HPPK nanobody (VHH) candidates: substitution log

The target is 2-amino-4-hydroxy-6-hydroxymethyldihydropteridine pyrophosphokinase (HPPK), a folate-biosynthesis enzyme, here from a Gammaproteobacteria bacterium. The binder is a nanobody.

Target sequence: MPLLVLCIGSNENAAVNIRRALTELERRYGPLRCSNVYRSAAMGFDGADFLNLAALAETDEAVPDAISWLKQLELRLGRVPDRPSFSSRPIDIDVFVPGAADGAHGSLTVSHREVLDSAFILRPLAELLPDHKLAPDGPDLVELWTRFDKSRHPLSRVNLD
Starting nanobody sequence: QVQLQESGGGLVQAGSSLRLACAATGSISSLYRMGWYRQAPGKQRGMVAIIRADGSTEYADSVKGRFTISRDNAKNTVYLQMNSLKPEDTATYYCHAIYDDDDSGGGGNLFYWGQGTQVTVSS

Folding the sequences together gives this model.
């Protein structure tokens, strides 16, 4: 069964919005396997802390169809009736496509550079896909996480309850 | 939670053998994989060998044919048999284990590391 790999984040009413997203994802895809949830500090003074996690779903749905549905879900969960979706996105849901070239599926996919550079992406993905290698001869995600400079990118585990 | 305890390290001459062991204790759930990583002075920690729940294994190129990973399921223990040791095998060796989280706490895999055991190979 093919896996849909999701990277989920929020910095606005984050615990509530992530739970809402997970409920809708479970309704569409059935049982999810989720990583732990991690909080990271906002960079500088522009915003609230982020909460991030990753999730796996088993589905035969093609990646472009999943992306289309996820775009609609993001709008529904962040929609303010009078505002464009750009200004009202309390939830981000991106797809990580194992083995795909960067940019192959457009703006809602996670690039290899984002995995390498972002603790809040790498740590949750390493929990769910510990054997995955971004390059065939390279390190797996666990090894990448052990090498990651955690002092510059602190994460703390949180509970959504 | 799980504790990992390594044993079997030491100082040996090149060409010698050592056997490392890593015993897992505590609240053990379903194993996903166990393995060994190593870190030499001035180097990053790197994979040496892993064994998965289904028994499949993977080795770093530098140790293929010399090192063998095995597991005793009944004792929740993984072993690394290291033959034909070379000075470049000198490192701190860390046990790593990944378990499925069947309980509370998010549902993701649980990662554990041992404290490490020193292996020094003199020429």
């Amino acid at each position: 069964m093919p896996l849909l790999v999701l990277c989920i984040g929020s910095n606005e009413n984050a615990a509530v919005n992530i739970r809402r997203a997970l409920t809708e994802l479970e309704r569409r895809y059935g049982p999810l396997r989720c990583s732990n949830v991690y909080r990271s500090a906002a960079m500088g003074f522009d915003g609230a802390d982020f909460l991030n996690l990753a999730a796996l779903a088993e589905t035969d749905e093609a990646v472009p169809d999943a992306i289309s549905w996820l775009k609609q879900l993001e709008l529904r969960l962040g929609r303010v009736p009078d505002r464009p979706s750009f200004s009202s996105r309390p939830i981000d849901i991106d797809v990580f496509v194992p083995g795909a070239a960067d940019g192959a599926h457009g703006s809602l996919t996670v690039s290899h550079r984002e995995v390498l550079d972002s603790a809040f992406i790498l740590r949750p993905l390493a929990e769910l896909l510990p054997d995955h290698k971004l390059a065939p001869d390279g390190p797996d995600l666990v090894e990448l996480w052990t090498r990651f400079d955690k002092s510059r990118h602190p994460l703390s585990r949180v509970n959504l309850d | 939670q799980v504790q990992l305890q390594e044993s079997g390290g030491g100082l040996v001459q090149a060409g010698s053998s050592l056997r490392l062991a890593c015993a897992a204790t505590g609240s053990i759930s379903s194993l996903y994989r166990m393995g060994w990583y190593r870190q030499a002075p001035g180097k990053q920690r790197g994979m040496v060998a892993i064994i998965r729940a289904d028994g499949s294994t993977e080795y770093a190129d530098s140790v293929k044919g010399r090192f063998t990973i095995s597991r005793d399921n009944a004792k929740n223990t993984v072993y690394l048999q290291m033959n034909s040791l070379k000075p470049e095998d000198t490192a701190t060796y860390y046990c790593h284990a990944i378990y499925d989280d069947d309980d509370s706490g998010g549902g993701g895999n649980l990662f554990y590391w041992g404290q490490g055991t020193q292996v020094t190979v003199s020429s």

Both chains are numbered sequentially from their first residue, so the nanobody numbers do not follow an antibody scheme. Structures and rankings alike are computed: nobody has measured binding for these designs, and every statement about affinity is a prediction.

The site on the target combines helix and loop surface. One loop holds target R33, C34, S35 and N36; another holds P130, D131 and K133, with D140 close by. Helical residues R123, A126, E127, V142, E143, T146 and R147 supply much of the remaining surface. In the starting model, binder R33 (CDR1) forms salt bridges with target D131 and D140, R52 (CDR2) pairs with D131, and E58 (CDR2) pairs with K133. In CDR3, F111 packs on A126, E127 and V142, and N109 hydrogen-bonds to target R33 and to the backbone of E127. Framework residues Y37, Q44, M47 and W113 touch the helical side.

Each candidate below is compared with the running best, which at first is the starting design.

1. R33F replaces the CDR1 arginine with phenylalanine. The candidate ranks far lower, and the starting design remains the running best. Binder R33 packs on target P130, hydrogen-bonds to that residue's backbone and forms salt bridges with D131 and D140. With F33 the model finds no credible placement, so there are no new contacts to compare. A likely reason is charge: phenylalanine cannot pair with the two aspartates.

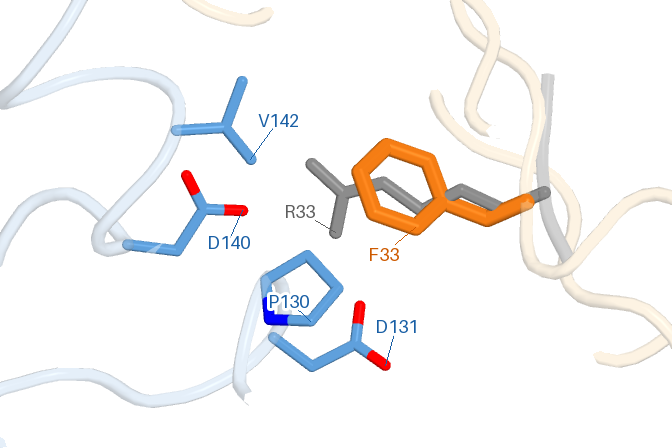
Binder R33F beside target P130, D131, D140 and V142, with the old side chain gray, the new one orange and the target blue; the variant is laid onto the earlier design's pose. In every panel, a dashed line is a polar contact in that particular model; the discussion ignores those that don't recur across predictions.

2. G105I puts a bulky nonpolar side chain in CDR3 in place of glycine. Predicted affinity is essentially unchanged, and the running best stays as it is. G105 has no lasting contact with the target, whereas I105 packs on target L22. The pairing of two nonpolar side chains is sensible, but the contacts do not show why it brings no predicted gain.

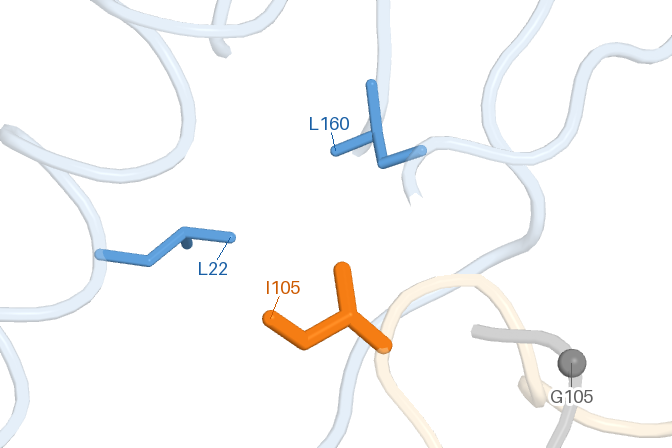
Binder G105I near target L22 and L160, with the old binder laid onto the new pose.

3. R52V swaps a CDR2 arginine for valine. This substitution is expected to reduce affinity by a large margin, so it is not carried forward. R52 packs on target D131 and forms a salt bridge with it; the valine version yields no trustworthy pose. The probable cause is again lost charge, since valine offers the aspartate no ionic partner.

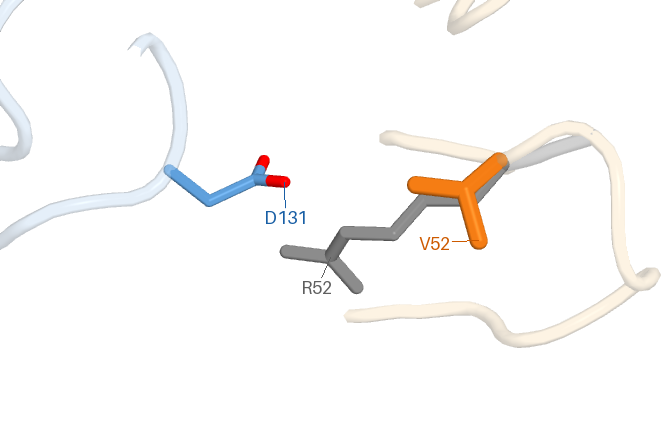
Binder R52V beside target D131, with the variant laid onto the earlier design's pose.

4. F111N changes a CDR3 phenylalanine to asparagine. The modelled interaction gets much weaker, and the starting design is kept. F111 packs on target A126, E127 and V142, a partly nonpolar surface. No reliable pose emerges for N111. Asparagine is smaller and polar, which probably suits A126 and V142 poorly.

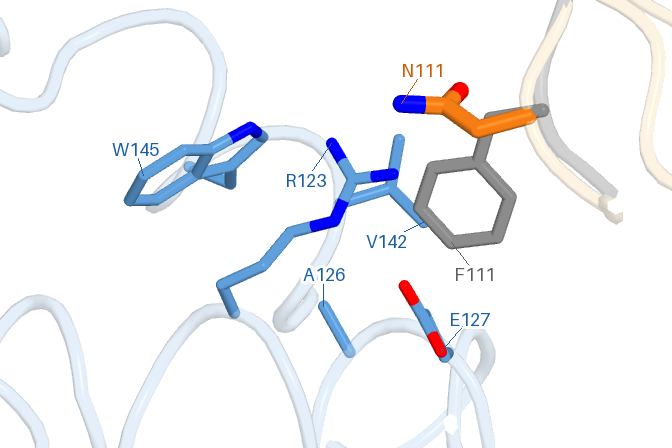
Binder F111N beside target R123, A126, E127, V142 and W145, with the variant laid onto the earlier design's pose.

5. L110D, also in CDR3, replaces leucine with aspartate. Predicted affinity increases, and this candidate becomes the running best. L110 has no lasting contact with the target; D110 makes only marginal contact with target N36 and R157, while neighbouring F111 adds packing on R123. An acidic side chain may simply suit this basic neighbourhood better than a nonpolar one, though such light contacts leave the explanation tentative.

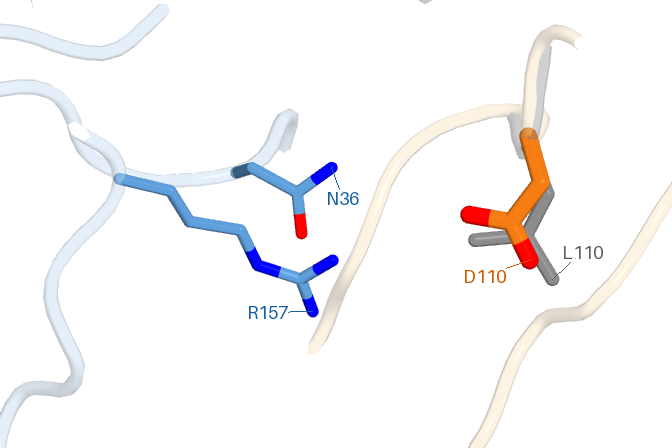
Binder L110D near target N36 and R157.

6. H96Y/D102S/G108Y/D110S makes four changes in CDR3. The candidate ranks far lower, leaving the L110D design in place. Y96 still packs on target V142, as H96 does, and position 102 lacks lasting contact either way. Y108 packs on target C34 and S35, but the backbone-to-backbone hydrogen bond from G108 to C34 is gone. S110 loses the light contact with N36 and R157. The bulk of Y108 may disturb a close backbone approach, but the four effects cannot be separated.

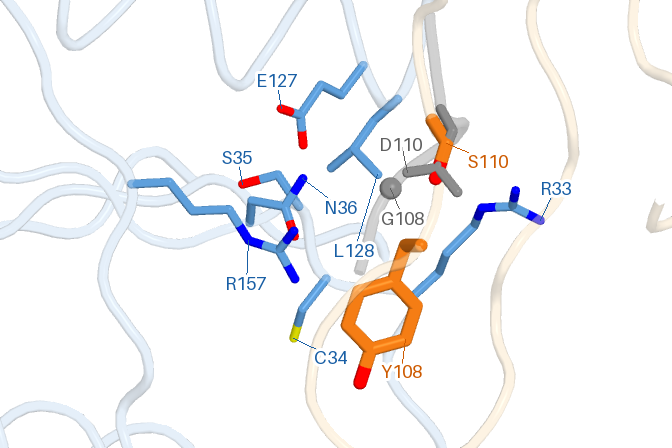
Binder G108Y and D110S near target R33, C34, S35, N36, E127, L128 and R157.

7. Y32G strips the side chain from a CDR1 tyrosine. Predicted affinity decreases, and the running best is unchanged. Y32 packs on target P130 and hydrogen-bonds to D131, while G32 has no lasting contact. The simplest inference is that glycine, with no side chain, can replace neither interaction.

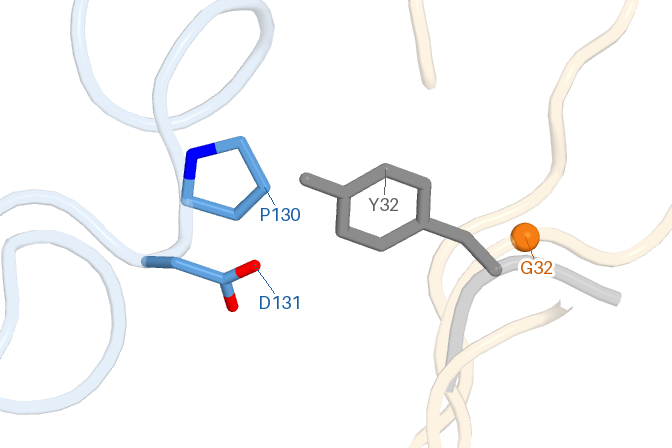
Binder Y32G beside target P130 and D131.

8. R33S/E58R/D100E/F111H spans all three CDRs. It is expected to reduce affinity strongly and is set aside. In the running best, binder R33 pairs with target D131 and D140, E58 with K133, and D100 with target R33, while F111 packs on R123, A126, E127 and V142. The model gives no dependable pose for the combination. E58R would set a positive charge opposite K133, a plausible contributor, but no single substitution can be blamed.

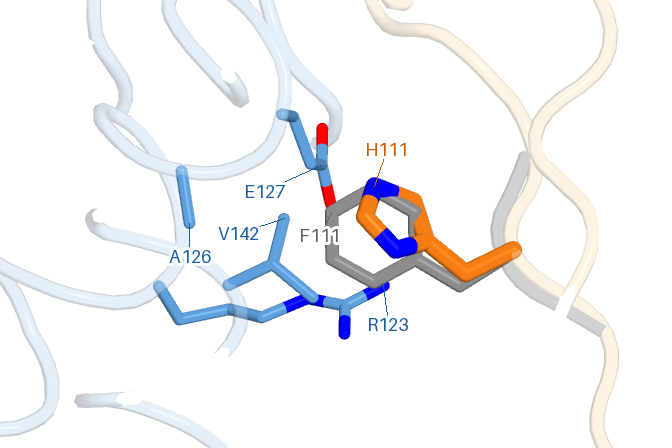
Binder F111H beside target R123, A126, E127 and V142, with the variant laid onto the earlier design's pose.

9. Y32R/E58K/I98L/N109I again touches all three CDRs. The candidate ranks lower, so the L110D design stays. R32 now sits near target R33 and K58 near target K133, both pairs of like charge. L98 keeps the packing of I98 on P130. I109 gives up the side-chain hydrogen bonds of N109, but packs on E127 and gains a backbone hydrogen bond to N36. D110 also gains a salt bridge with R123, while H96 loses its packing on V142. Charge repulsion is a reasonable suspect, although the substitutions were made together.

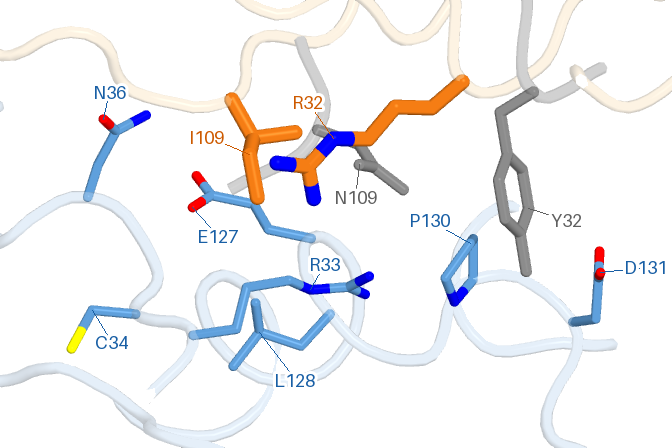
Binder N109I and Y32R near target R33, C34, N36, E127, L128, P130 and D131.

10. G107E introduces an acidic side chain in CDR3. Predicted affinity hardly moves, and the running best is retained. The backbone-to-backbone hydrogen bond between G107 and target C34 disappears; E107 only grazes C34, S35 and N36. The contacts alone do not explain why that loss carries no predicted cost.

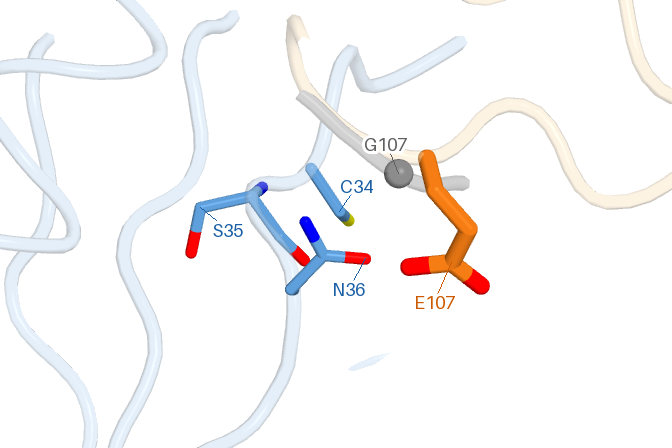
Binder G107E near target C34, S35 and N36.

11. Y32D/D102F/D110S/F111G combines one CDR1 change with three in CDR3. The modelled interaction gets far weaker, and nothing is carried forward. Y32 had contacted target P130 and D131, F111 had packed on R123, A126, E127 and V142, and D110 had lightly touched N36 and R157. No believable pose is found. Removing the whole aromatic side chain at 111 may matter, as glycine cannot fill that space, but the other changes could contribute too.

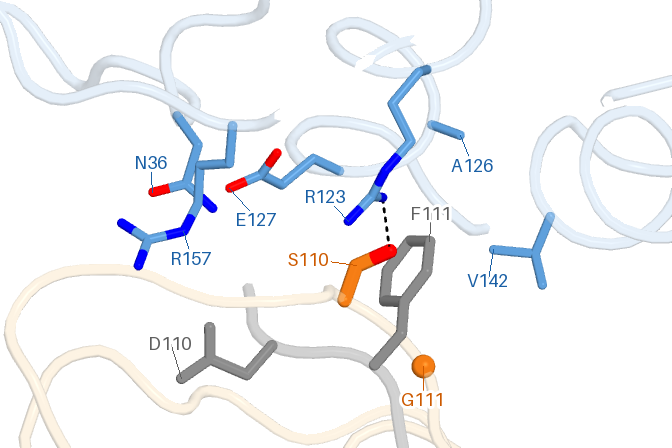
Binder F111G and D110S near target N36, R123, A126, E127, V142 and R157.

12. N109P replaces a CDR3 asparagine with proline. The substitution is expected to enhance affinity, and the candidate becomes the running best. N109 uses its side chain to hydrogen-bond to target R33 and the backbone of E127. P109 loses both, packs on E127 and L128, and makes a backbone hydrogen bond to N36. G108 also switches its backbone hydrogen bond from C34 to N36, and Y32 moves from P130 and D131 to target R33. Proline's compact nonpolar side chain may favor the new packing, although the wider rearrangement could matter as much.

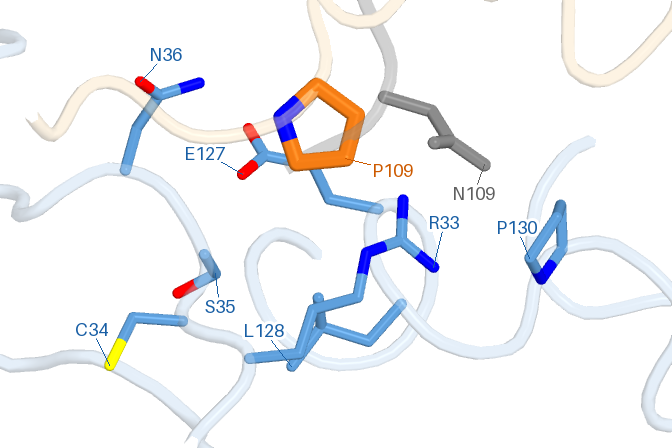
Binder N109P near target R33, C34, S35, N36, E127, L128 and P130.

13. Y32V/D103R/G106Y/G107E joins a CDR1 change to three in CDR3. Predicted affinity increases, and all four substitutions enter the new running best. V32 gives up the contacts of Y32 with target R33 and only brushes P130. Y106 packs on R19, L22 and L160, where G106 had no lasting contact. E107 lightly touches C34, N36, R157 and N159, while R103 lies near R157, a like-charge pairing. The large aromatic side chain at 106 offers the clearest new contact and a plausible source of the gain, but the set does not isolate it.

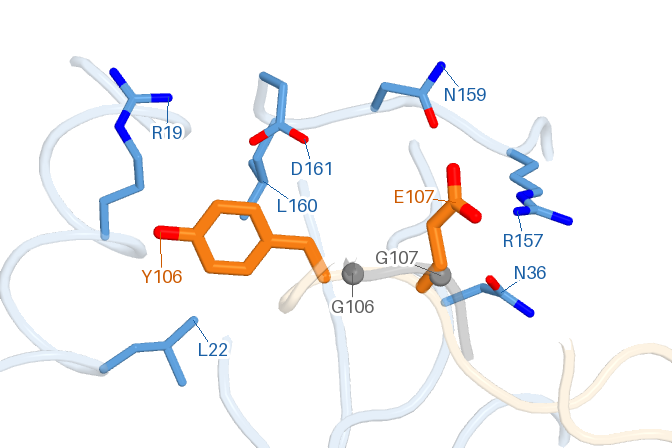
Binder G106Y and G107E near target R19, L22, N36, R157, N159, L160 and D161.

14. A53G/Y106G/P109Y/F111S changes one CDR2 and three CDR3 positions. The candidate ranks far lower, and the running best holds. A53 has no lasting contact. Y106 packs on target R19, L22 and L160; P109 packs on E127 and bonds through its backbone to N36; F111 packs on a surface that now includes W145. The model cannot place the variant with confidence. Losing two aromatic side chains at once is a likely burden, though the share of each change is unknown.

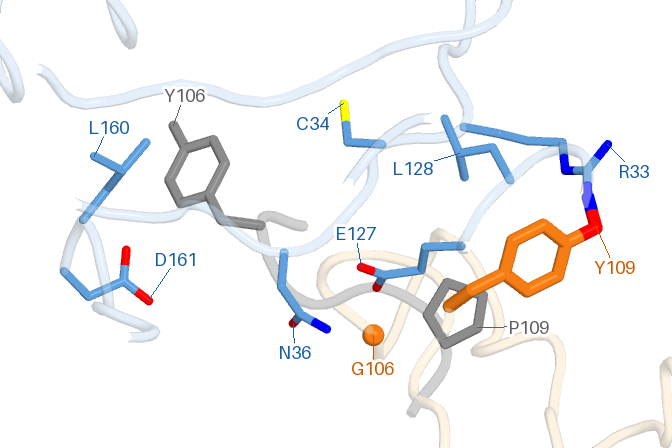
Binder P109Y and Y106G near target R33, C34, N36, E127, L128, L160 and D161.

15. R33L/D100E/D110E/F111Y alters CDR1 and three CDR3 positions. It is expected to reduce affinity by a wide margin, so the running best remains. Before the change, binder R33 pairs with target D131 and D140, D100 with target R33, and D110 with R157, while F111 packs on the helical surface. No convincing pose results. Leucine's lack of charge at 33 is a probable factor; the effects of the three gentler changes cannot be read from this set.

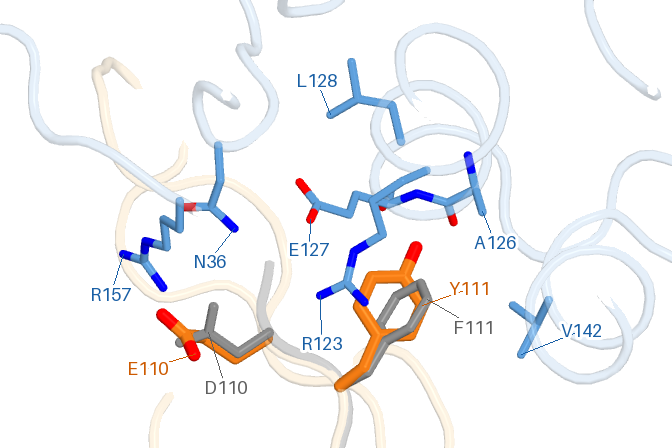
Binder F111Y and D110E near target N36, R123, A126, E127, L128, V142 and R157, with the variant laid onto the earlier design's pose.

16. R33K keeps a positive charge at the CDR1 position. Even so, the candidate ranks far lower and is not adopted. K33 still packs on target P130 and pairs with D131, but loses the salt bridge with D140, the hydrogen bond to the P130 backbone and the packing on V142. Y37 and M47 gain packing on V142 and E143 respectively. Arginine's larger charged group probably serves several partners better than lysine's single amine.

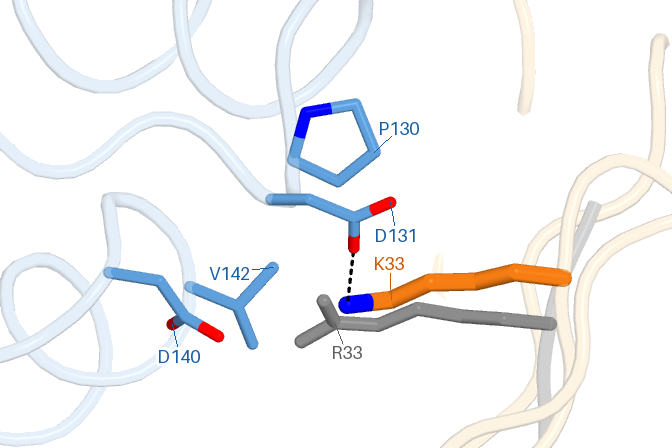
Binder R33K near target P130, D131, D140 and V142.

17. P109A trims the CDR3 proline to alanine. Predicted affinity decreases, and proline is kept. A109 retains the backbone hydrogen bond to target N36 but no longer packs on E127. The smaller side chain probably leaves too little surface for that contact.

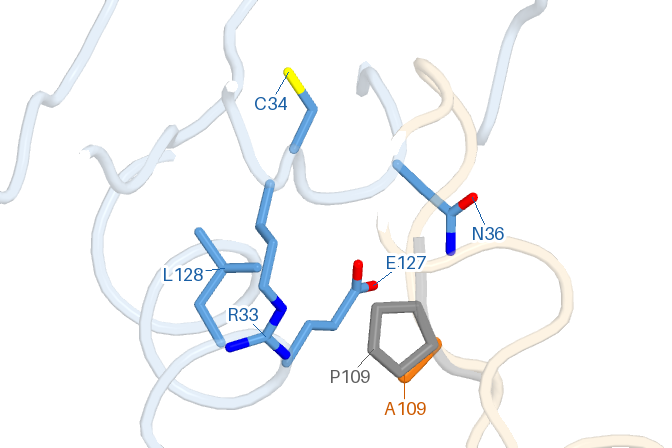
Binder P109A near target R33, C34, N36, E127 and L128.

18. Y106W exchanges one CDR3 aromatic for another. The candidate ranks level with the running best, which therefore stands. W106 still packs on target R19 and L22 but loses L160. Keeping a large aromatic side chain may be enough to preserve most of the interaction.

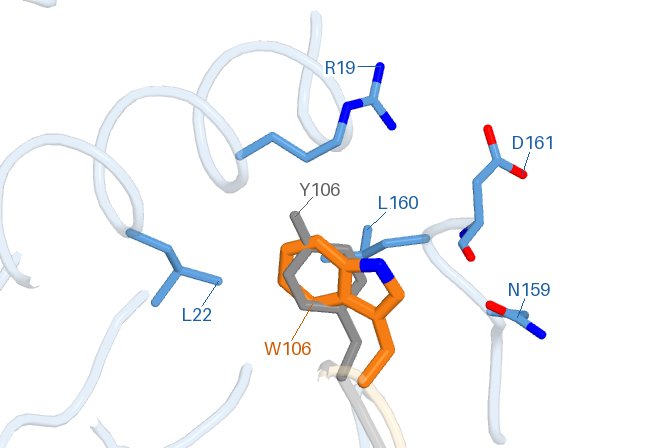
Binder Y106W near target R19, L22, N159, L160 and D161.

The overall best is therefore the design from candidate 13, which carries Y32V, D103R, G106Y, G107E, N109P and L110D. It ranks far higher than the starting design, and its modelled interface is confident.

Final nanobody sequence: QVQLQESGGGLVQAGSSLRLACAATGSISSLVRMGWYRQAPGKQRGMVAIIRADGSTEYADSVKGRFTISRDNAKNTVYLQMNSLKPEDTATYYCHAIYDDDRSGYEGPDFYWGQGTQVTVSS

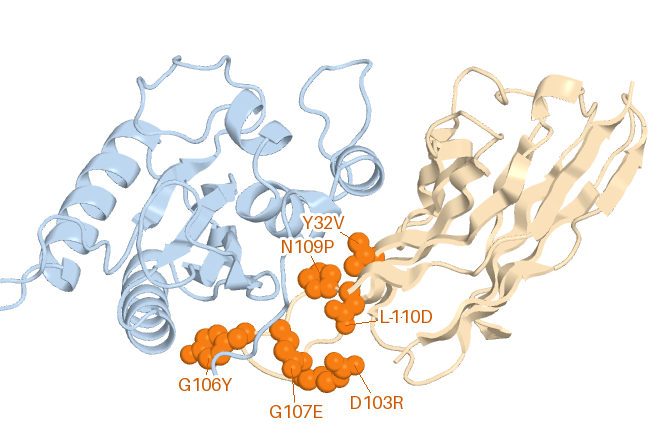
The whole final complex, with the target pale blue, the binder pale orange and the side chains that differ from the start shown as orange spheres.

What this target wants from a binder

The predictions favor a positively charged anchor against target D131 and D140. At binder position 33 that means arginine specifically: lysine and phenylalanine each rank far lower on their own. At position 52, arginine is also favored over valine, the only alternative tried. Opposite K133, the acidic E58 is the sensible choice, though lysine and arginine there were tried only alongside other changes.

In CDR3, position 111 favors phenylalanine against A126, E127 and V142. Asparagine alone is strongly disfavored; histidine, glycine, serine and tyrosine appear only in losing combinations, so their separate effects remain open. Position 110 favors aspartate over leucine, and in the final model D110 hydrogen-bonds to N36 and pairs with R157. Position 109 favors proline, which ranks above both asparagine and alanine in direct comparisons.

A large aromatic at 106 looks useful against R19 and L22, with tyrosine and tryptophan predicted to be equivalent, but its arrival was never isolated. Position 32 depends on context: glycine hurts in an earlier background, while valine is accepted within a later, improved set. Changes at 105 and 107 alone make little predicted difference.

What to avoid, on these predictions, is removing charge at 33 or 52, or putting a small polar side chain at 111. Like charges facing each other also deserve caution. R103 near target R157 is one such pairing left in the final design; its own effect is untested.